# A minibinder against a polymerase beta nucleotidyltransferase domain

The starting design is a helical minibinder of 87 residues that rests mainly on its first, second and fourth helices. Its target is a polymerase beta nucleotidyltransferase domain-containing protein from Euryarchaeota.

Target sequence: MAEKKDVIYRDFEFLKDDVLAVLLFGSAVDCSSSRDIDVCIVSPEGYDIREVFKRVDVVGKKYDVWLFEELPLYMKIEVIEKHVIVFCRDELELYEYFYHFRKLWKDQERRNRITREDLEQMVS

Starting design: MLELILRVLDKFSEFSQQTIKQVLQFIREHFYMMSKDPEISSNEIFEFMKVSVKTLHAIAKEGKQNSQEFKDELAYFKRLIREFMAQ

A model of the two together, with the target as the first chain:
Amino acid sequence: MAEKKDVIYRDFEFLKDDVLAVLLFGSAVDCSSSRDIDVCIVSPEGYDIREVFKRVDVVGKKYDVWLFEELPLYMKIEVIEKHVIVFCRDELELYEYFYHFRKLWKDQERRNRITREDLEQMVS
Amino acid sequence: MLELILRVLDKFSEFSQQTIKQVLQFIREHFYMMSKDPEISSNEIFEFMKVSVKTLHAIAKEGKQNSQEFKDELAYFKRLIREFMAQ
């Protein structure tokens, strides 16, 4: 983990002045069977993920890169509950931001999402 | 599922920006679940598929789903899916 974290840090350090945090989640944290390294970029101000694709060989390195703000709420909670910080400009700011989404999760009953049935209807 | 996705993608010119964004988000989430299978996550074509769908989503968020850039990337994305299924 520490040696991989150093490689990941070097790959994503170009973001240091632009984003709030870069985190690992999913299989990279829980040692699941997935071969991808799930990387989450936290940027409340916004960020264009295509800038990552220009600078990082995500296919060759098997990075699965996500913007936190684009994640559905259940995935945001997955990240919040179990992550490793690669770097973060202010951990207090990060956890205050996370707290907002924990509150939303407790209050949220249902979201209006595209389902398989919706897709089937689109092509019928 | 991938067959269904391809058929939906063929109809993208008929959809609003909001519908396109929602479908692309569904596909991104479906690919996340697929990636938990190590046979799928080790596949190089699948890695390109994940990048491509995120690229399409970013273009659509800018309201550029009618641009040549989006059309070209969509054609590439469909080709990747077909190649993945042919393995």
């Amino acid at each position: 983990m520490a040696e991989k974290k150093d490689v990941i840090y070097r790959d994503f350090e170009f973001l240091k002045d632009d984003v709030l945090a870069v985190l690992l989640f999913g299989s990279a944290v829980d040692c699941s069977s997935s071969r991808d390294i799930d990387v989450c970029i936290v940027s409340p101000e916004g960020y264009d993920i295509r800038e990552v694709f220009k600078r990082v060989d995500v296919v060759g390195k098997k990075y699965d890169v996500w913007l936190f703000e684009e994640l559905p709420l259940y995935m945001k909670i997955e990240v919040i509950e179990k992550h490793v910080i690669v770097f973060c400009r202010d951990e207090l700011e990060l956890y205050e931001y996370f707290y907002h989404f924990r509150k939303l999760w407790k209050d949220q009953e249902r979201r209006n999402r595209i389902t398989r049935e919706d897709l089937e209807q689109m092509v019928s | 599922m991938l067959e269904l996705i391809l058929r939906v993608l063929d109809k993208f010119s008929e959809f609003s920006q909001q519908t396109i964004k929602q479908v692309l988000q569904f596909i991104r989430e479906h690919f996340y679940m697929m990636s938990k299978d190590p046979e799928i996550s080790s596949n190089e074509i699948f890695e390109f598929m994940k990048v491509s769908v995120k690229t399409l989503h970013a273009i659509a968020k800018e309201g550029k789903q009618n641009s040549q850039e989006f059309k070209d990337e969509l054609a590439y994305f469909k080709r990747l899916i077909r190649e993945f299924m042919a393995q």

Binder helix 1 and the first part of helix 2 cover a hydrophobic stretch of the target that includes Leu119, Met122 and Val123. Further along, helix 2 meets target Trp66 and Glu70, and helix 3 touches target Ser33 and Arg35. Helix 4 runs from target Asp36 and Asp64, across Phe53, to Arg50.

All structures and effects on binding described here come from computation, not from experiment. Each step makes one or two substitutions in the reference, the best binder so far, and is compared with it.

## Helix 2 and the surroundings of target Arg50

Problem 1. Does Arg28Leu, together with His57Ser, leave the binder's affinity intact?

Solution. No, predicted affinity drops. In the reference, Arg28 of helix 2 lies against target Trp66 and forms a salt bridge with Glu70, which binder His57 only grazes from helix 4. The variant cannot be placed reliably on the target. Leucine has no charge to offer Glu70, a plausible cause, though the effects of the two substitutions are not separated.

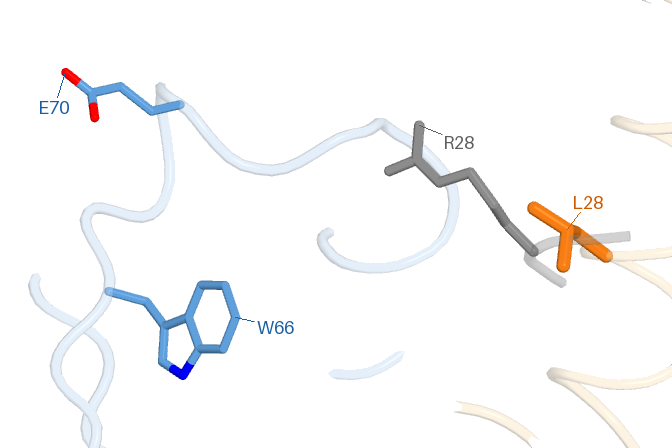
Arg28Leu beside target Trp66 and Glu70, with the old side chain in gray, the new one in orange and target residues in blue. Here and below, any dashes link polar atoms that lie close in one sampled model; the description keeps to bonds found in a majority of the models.

Problem 2. Good or bad for binding: Val23Leu?

Solution. Bad, by prediction. Val23 in binder helix 2 nestles against target Leu119 and Met122. Leucine is also hydrophobic, but it is longer and branches further from the backbone. Its contacts are uncertain, so a poor fit in a snug space is only an inference.

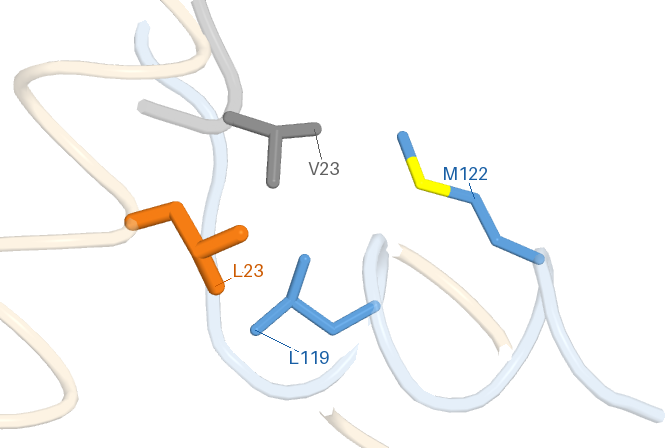
Val23Leu overlaid on the reference pose, with target Leu119 and Met122.

Problem 3. Does Ala58Ile reduce the binder's affinity for the target?

Solution. Yes, it reduces the computed affinity. The methyl group of Ala58, on binder helix 4, touches target Arg50. No trustworthy arrangement emerges for the variant, but a bulkier side chain may keep the helix from approaching as closely.

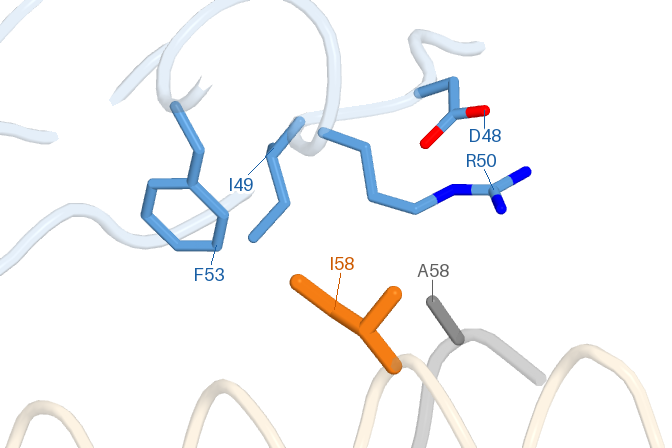
Ala58Ile with target Asp48, Ile49, Arg50 and Phe53.

Problem 4. Suppose Phe26Arg and Glu69Asp are introduced into the binder. What happens to its binding?

Solution. It is predicted to weaken. Phe26 of helix 2 lies against target Ile114, Thr115 and Leu119, while Glu69 of helix 5 pairs with target Arg50. Arginine brings a charge to a largely nonpolar patch, and aspartate has less reach than glutamate. Either could matter, and the variant's position is too uncertain to decide.

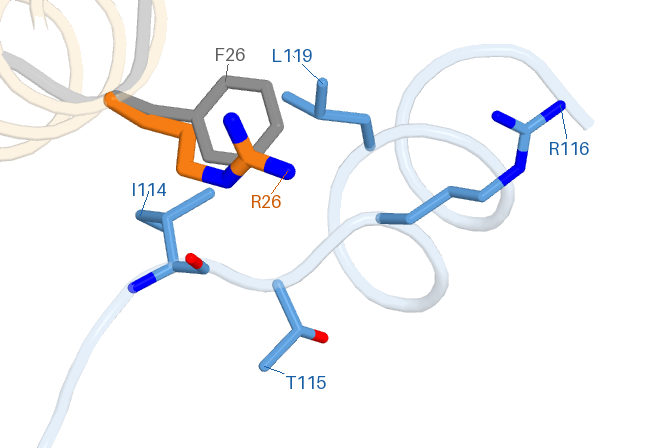
Phe26Arg overlaid on the reference pose, with target Ile114, Thr115, Arg116 and Leu119.

Problem 5. Is Tyr32Glu a gain-of-affinity substitution?

Solution. No, it reduces predicted affinity. Tyr32 of binder helix 2 sets its ring among target Phe25, Trp66 and Met75 and hydrogen-bonds to Glu78. The new contacts are unresolved, but glutamate presumably gives up the ring's packing and brings a negative charge toward an acidic residue.

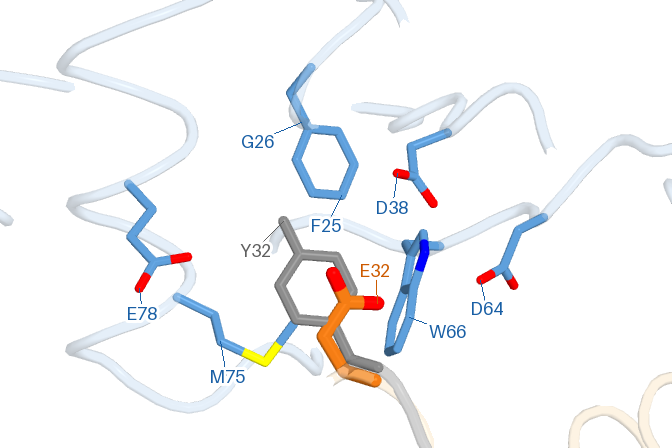
Tyr32Glu among target residues including Phe25, Trp66, Met75 and Glu78.

## Helices 1 and 3

Problem 6. Categorise Arg7Phe with Ser41Trp: affinity-enhancing, affinity-reducing or affinity-neutral?

Solution. Affinity-reducing, by a large predicted margin. Arg7 of helix 1 leans on target Val123, and Ser41 of helix 3 hydrogen-bonds to the backbone of target Arg35. The variant has no dependable binding geometry. Tryptophan may be too large for the serine's place beside the target loop, although the substitution at position 7 may also contribute.

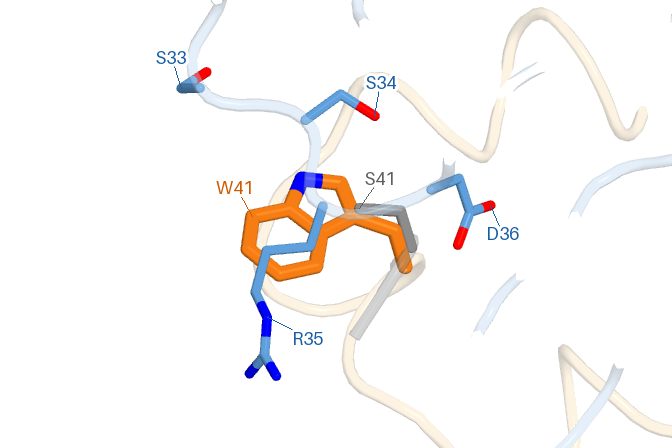
Ser41Trp beside target Ser33, Ser34, Arg35 and Asp36.

## The middle of helix 4

Problem 7. Does Lys50Glu leave the binder's affinity intact?

Solution. No, modelled affinity falls. Binder Lys50 forms a salt bridge with target Asp36 and lies against Asp64. Where the glutamate settles is unclear, but reversing the charge beside these aspartates probably turns attraction into repulsion.

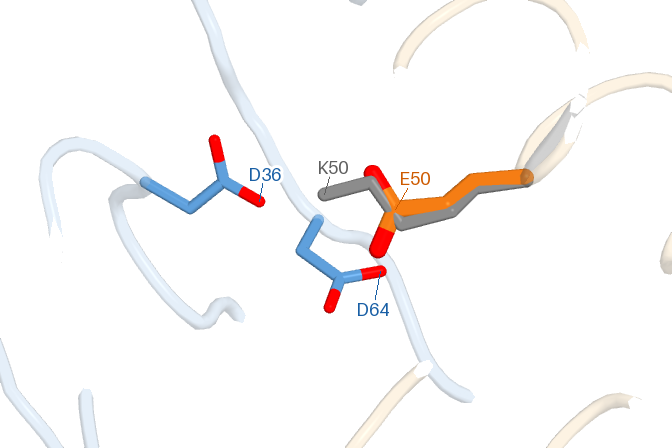
Lys50Glu overlaid on the reference pose, with target Asp36 and Asp64.

Problem 8. Good or bad for binding: Lys54Arg?

Solution. Bad, as computed. Binder Lys54 runs along target Phe53 and Trp66, pairs with Asp64 and hydrogen-bonds to the backbone of Val65. Arginine keeps the charge, yet the variant cannot be positioned with confidence. Its broad, flat tip may not fit where lysine's compact amino group does.

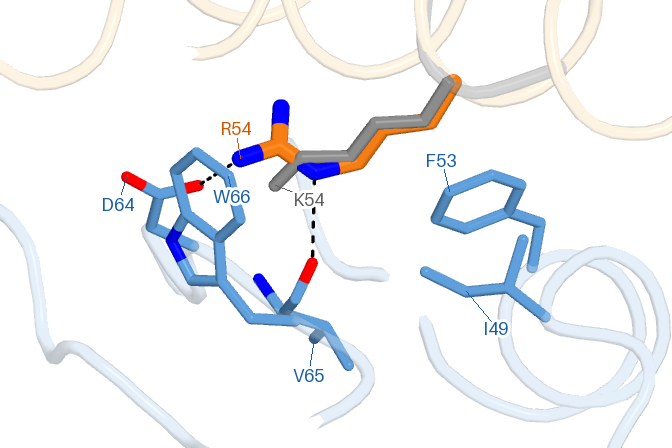
Lys54Arg with target Ile49, Phe53, Asp64, Val65 and Trp66.

Problem 9. Does Val51Phe reduce the binder's affinity for the target?

Solution. Yes, it is expected to. Binder Val51 rests on target Phe53. Aromatic rings can pack well together, but only if there is room. Crowding is a reasonable guess here, with no reliable structure to confirm it.

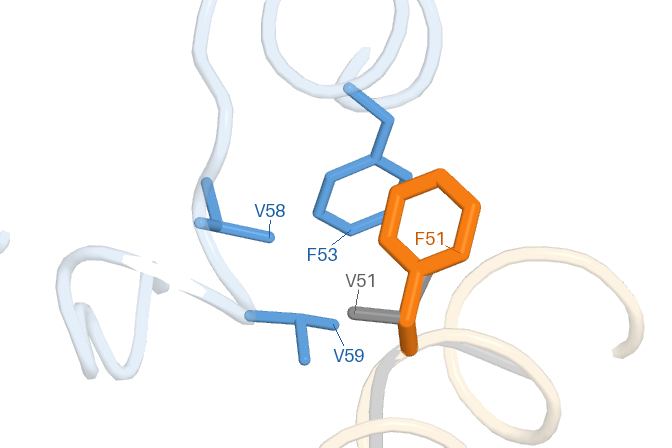
Val51Phe overlaid on the reference pose, with target Phe53, Val58 and Val59.

## Across the faces of helices 2 and 4

Problem 10. Suppose the binder receives Glu29His. What happens to its binding?

Solution. It probably weakens, according to the prediction. Glu29 of helix 2 touches target Pro72, hydrogen-bonds to Tyr74 and forms a salt bridge with Arg113. Histidine's contacts cannot be established, but it lacks the negative charge that complements Arg113, which may explain the loss.

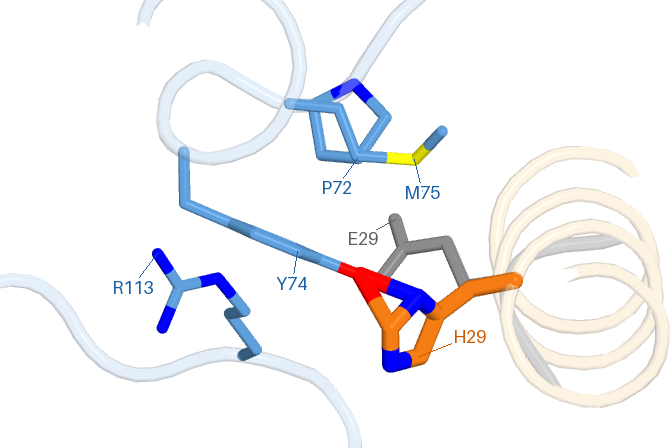
Glu29His with target Pro72, Tyr74, Met75 and Arg113.

Problem 11. Is Thr55Ile a gain-of-affinity substitution?

Solution. Yes, predicted affinity improves greatly. Thr55 of binder helix 4 contacts target Arg50, and isoleucine keeps that contact while also reaching target Phe53. Both side chains branch next to the backbone, but isoleucine has an ethyl group in place of the hydroxyl, which likely suits the aromatic surface better. This variant replaces the starting design as the reference.

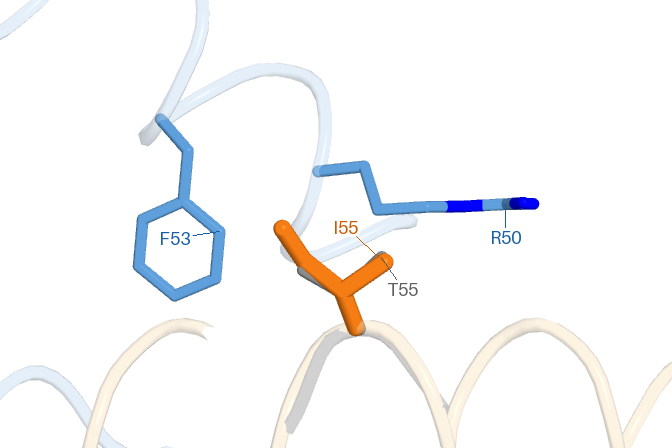
Thr55Ile with target Arg50 and Phe53.

Problem 12. Categorise Arg28Lys with Ile59Asp: affinity-enhancing, affinity-reducing or affinity-neutral?

Solution. Affinity-enhancing in the model. Lys28 preserves the arginine's packing against target Trp66 and its salt bridge with Glu70. On helix 4, Ile59 hardly reaches target Arg50, whereas Asp59 forms a salt bridge with it.

Elsewhere, binder Gln25 gains a hydrogen bond to the backbone of target Glu70, and binder Lys64 comes near the similarly charged Arg50. Binder Glu29 loses its contacts with target Tyr74, and binder Lys61 no longer packs against Glu70. The new salt bridge is a plausible source of the gain, but neither substitution is tested alone. Both enter the reference.

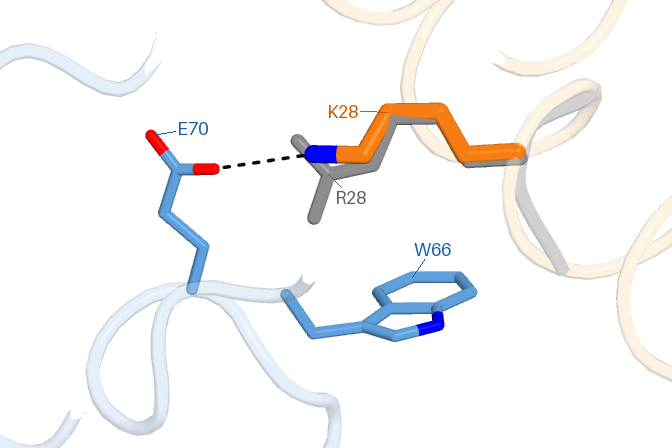
Arg28Lys with target Trp66 and Glu70.

Problem 13. Do Gln25Tyr and Phe48Lys leave the binder's affinity intact?

Solution. Yes, predicted affinity is about the same. Tyr25 of helix 2 keeps the hydrogen bond to the backbone of target Glu70 and adds contact with Pro72. Lys48 of helix 4 lies against target Val59, as the phenylalanine does. Binder Thr19 now touches target Met122, and binder Glu29 and Met33 touch target Tyr74, while binder Leu4 leaves target Arg116. The added contacts bring no clear benefit, and neither substitution is kept.

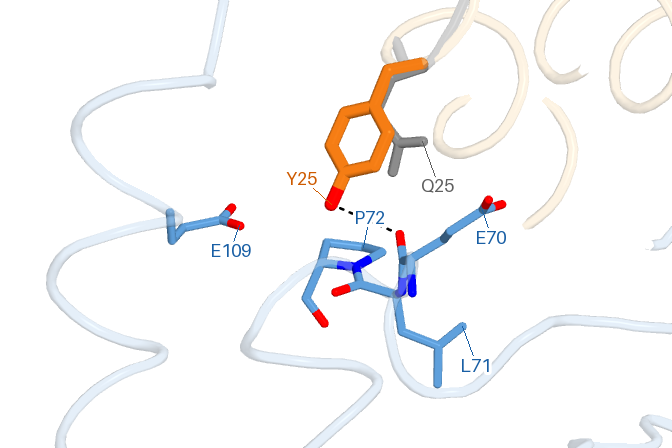
Gln25Tyr with target Glu70, Leu71, Pro72 and Glu109.

Problem 14. Good or bad for binding: Lys28Phe?

Solution. Bad, and the predicted loss is large. Phenylalanine still meets target Trp66, but the salt bridge with Glu70 disappears, and a new contact between binder His57 and Glu70 does not make up for it. This suggests that position 28 needs a positive charge as well as packing, consistent with the leucine variant of step 1.

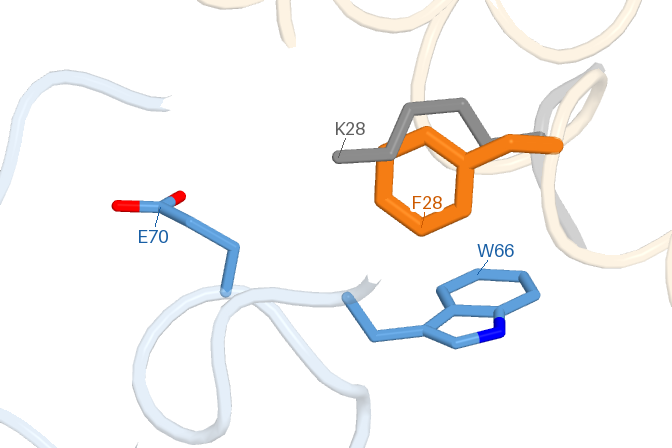
Lys28Phe with target Trp66 and Glu70.

## Charged patches of the target

Problem 15. Does Glu62Asn reduce the binder's affinity for the target?

Solution. Yes, computed affinity is lower. Glu62 of binder helix 4 forms a salt bridge with target Arg50 but also sits near the negative Asp48. The shorter, neutral asparagine scarcely reaches either. The attraction apparently outweighs the repulsion, and Glu62 stays.

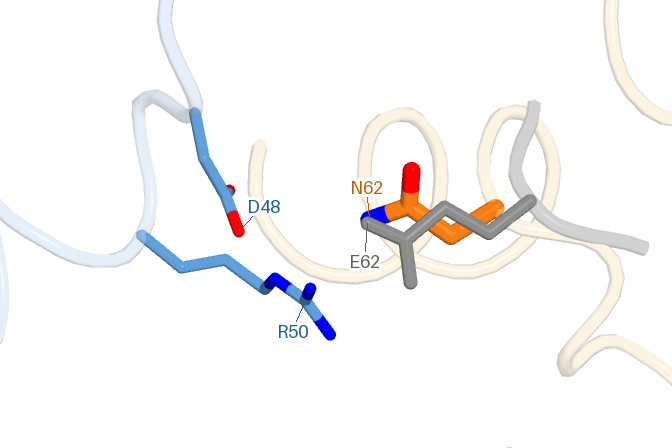
Glu62Asn with target Asp48 and Arg50.

Problem 16. Suppose Glu47Arg is introduced into the binder. What happens to its binding?

Solution. It is expected to improve. Glu47 of helix 4 touches target Val59 and holds a negative charge close to Asp36. Arginine keeps the Val59 contact, forms a salt bridge with Asp36 and lies along target Lys62. Turning repulsion into attraction seems worth the approach to that positive lysine. Arg47 joins the reference.

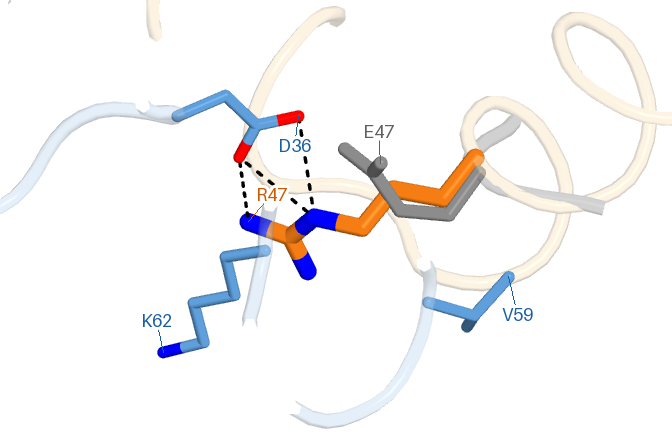
Glu47Arg with target Asp36, Val59 and Lys62.

Problem 17. Are Glu29Trp and Ala58Tyr a gain-of-affinity pair?

Solution. No, they sharply reduce predicted affinity. On helix 2, Trp29 lies against target Tyr74, Met75 and Arg113, but gives up the glutamate's Pro72 contact and its salt bridge with Arg113. On helix 4, Tyr58 extends beyond target Arg50 to Asp48 and Ile49.

Binder Glu62 loses both its salt bridge with Arg50 and its closeness to Asp48. Binder Arg47 stops packing against target Asp36, while binder Lys61 regains packing against target Glu70. The lost salt bridges may outweigh the added surface, in line with steps 3 and 10, though each substitution's share is unknown. Neither is kept.

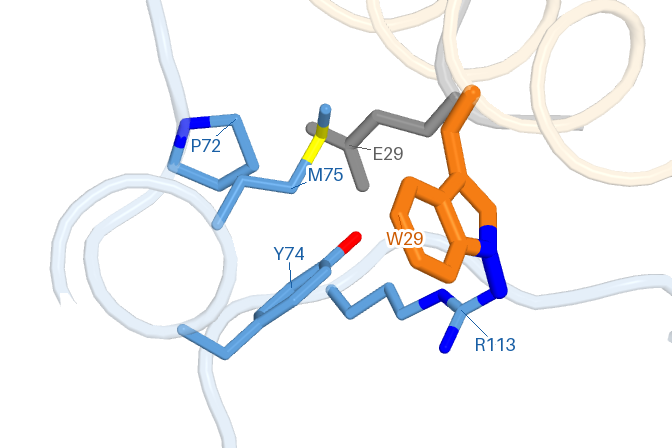
Glu29Trp with target Pro72, Tyr74, Met75 and Arg113.

## The whole interface

The best design is the reference from step 16, carrying Arg28Lys, Glu47Arg, Thr55Ile and Ile59Asp. It is predicted to bind far better than the starting design, and its interface is modelled with confidence. Helices 1, 2 and 4 carry that interface, and the initial contacts of helix 3 no longer appear.

Final design: MLELILRVLDKFSEFSQQTIKQVLQFIKEHFYMMSKDPEISSNEIFRFMKVSVKILHADAKEGKQNSQEFKDELAYFKRLIREFMAQ

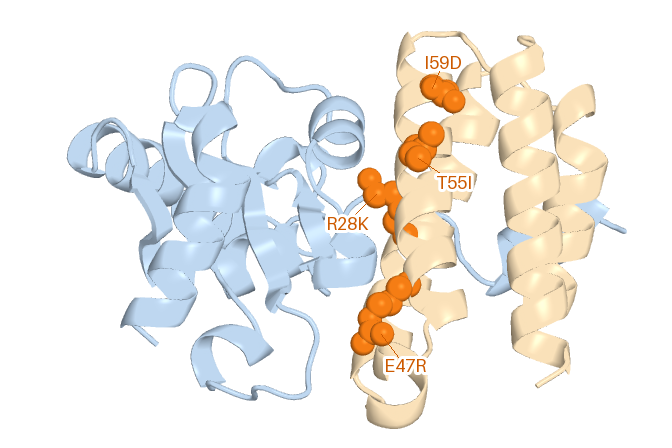
The final complex, with the target in pale blue, the binder in pale orange and the side chains that differ from the start as orange spheres.

The predictions favor a binder whose charges complement the target's. That means Arg47, Lys50 and Lys54 facing the target's Asp36 and Asp64 patch, lysine or arginine at position 28 facing target Glu70, and Glu29 facing target Arg113. Around target Arg50 they favor acidic side chains: Glu62 and probably Asp59.

For packing, they favor nonpolar groups of the right size. Binder Ile55 and Val51 cover target Phe53, Val23 and Phe26 meet the patch around target Leu119, and Tyr32 gives the site by target Trp66 both a ring and a hydrogen bond. Position 58 fares best as a small alanine.

The predictions argue against extra bulk at binder positions 23, 51, 58 and possibly 41, arginine in place of Lys54, and glutamate at 32, 47 or 50. They also disfavor trading a salt bridge for an aromatic ring, even when that ring makes contact with the target.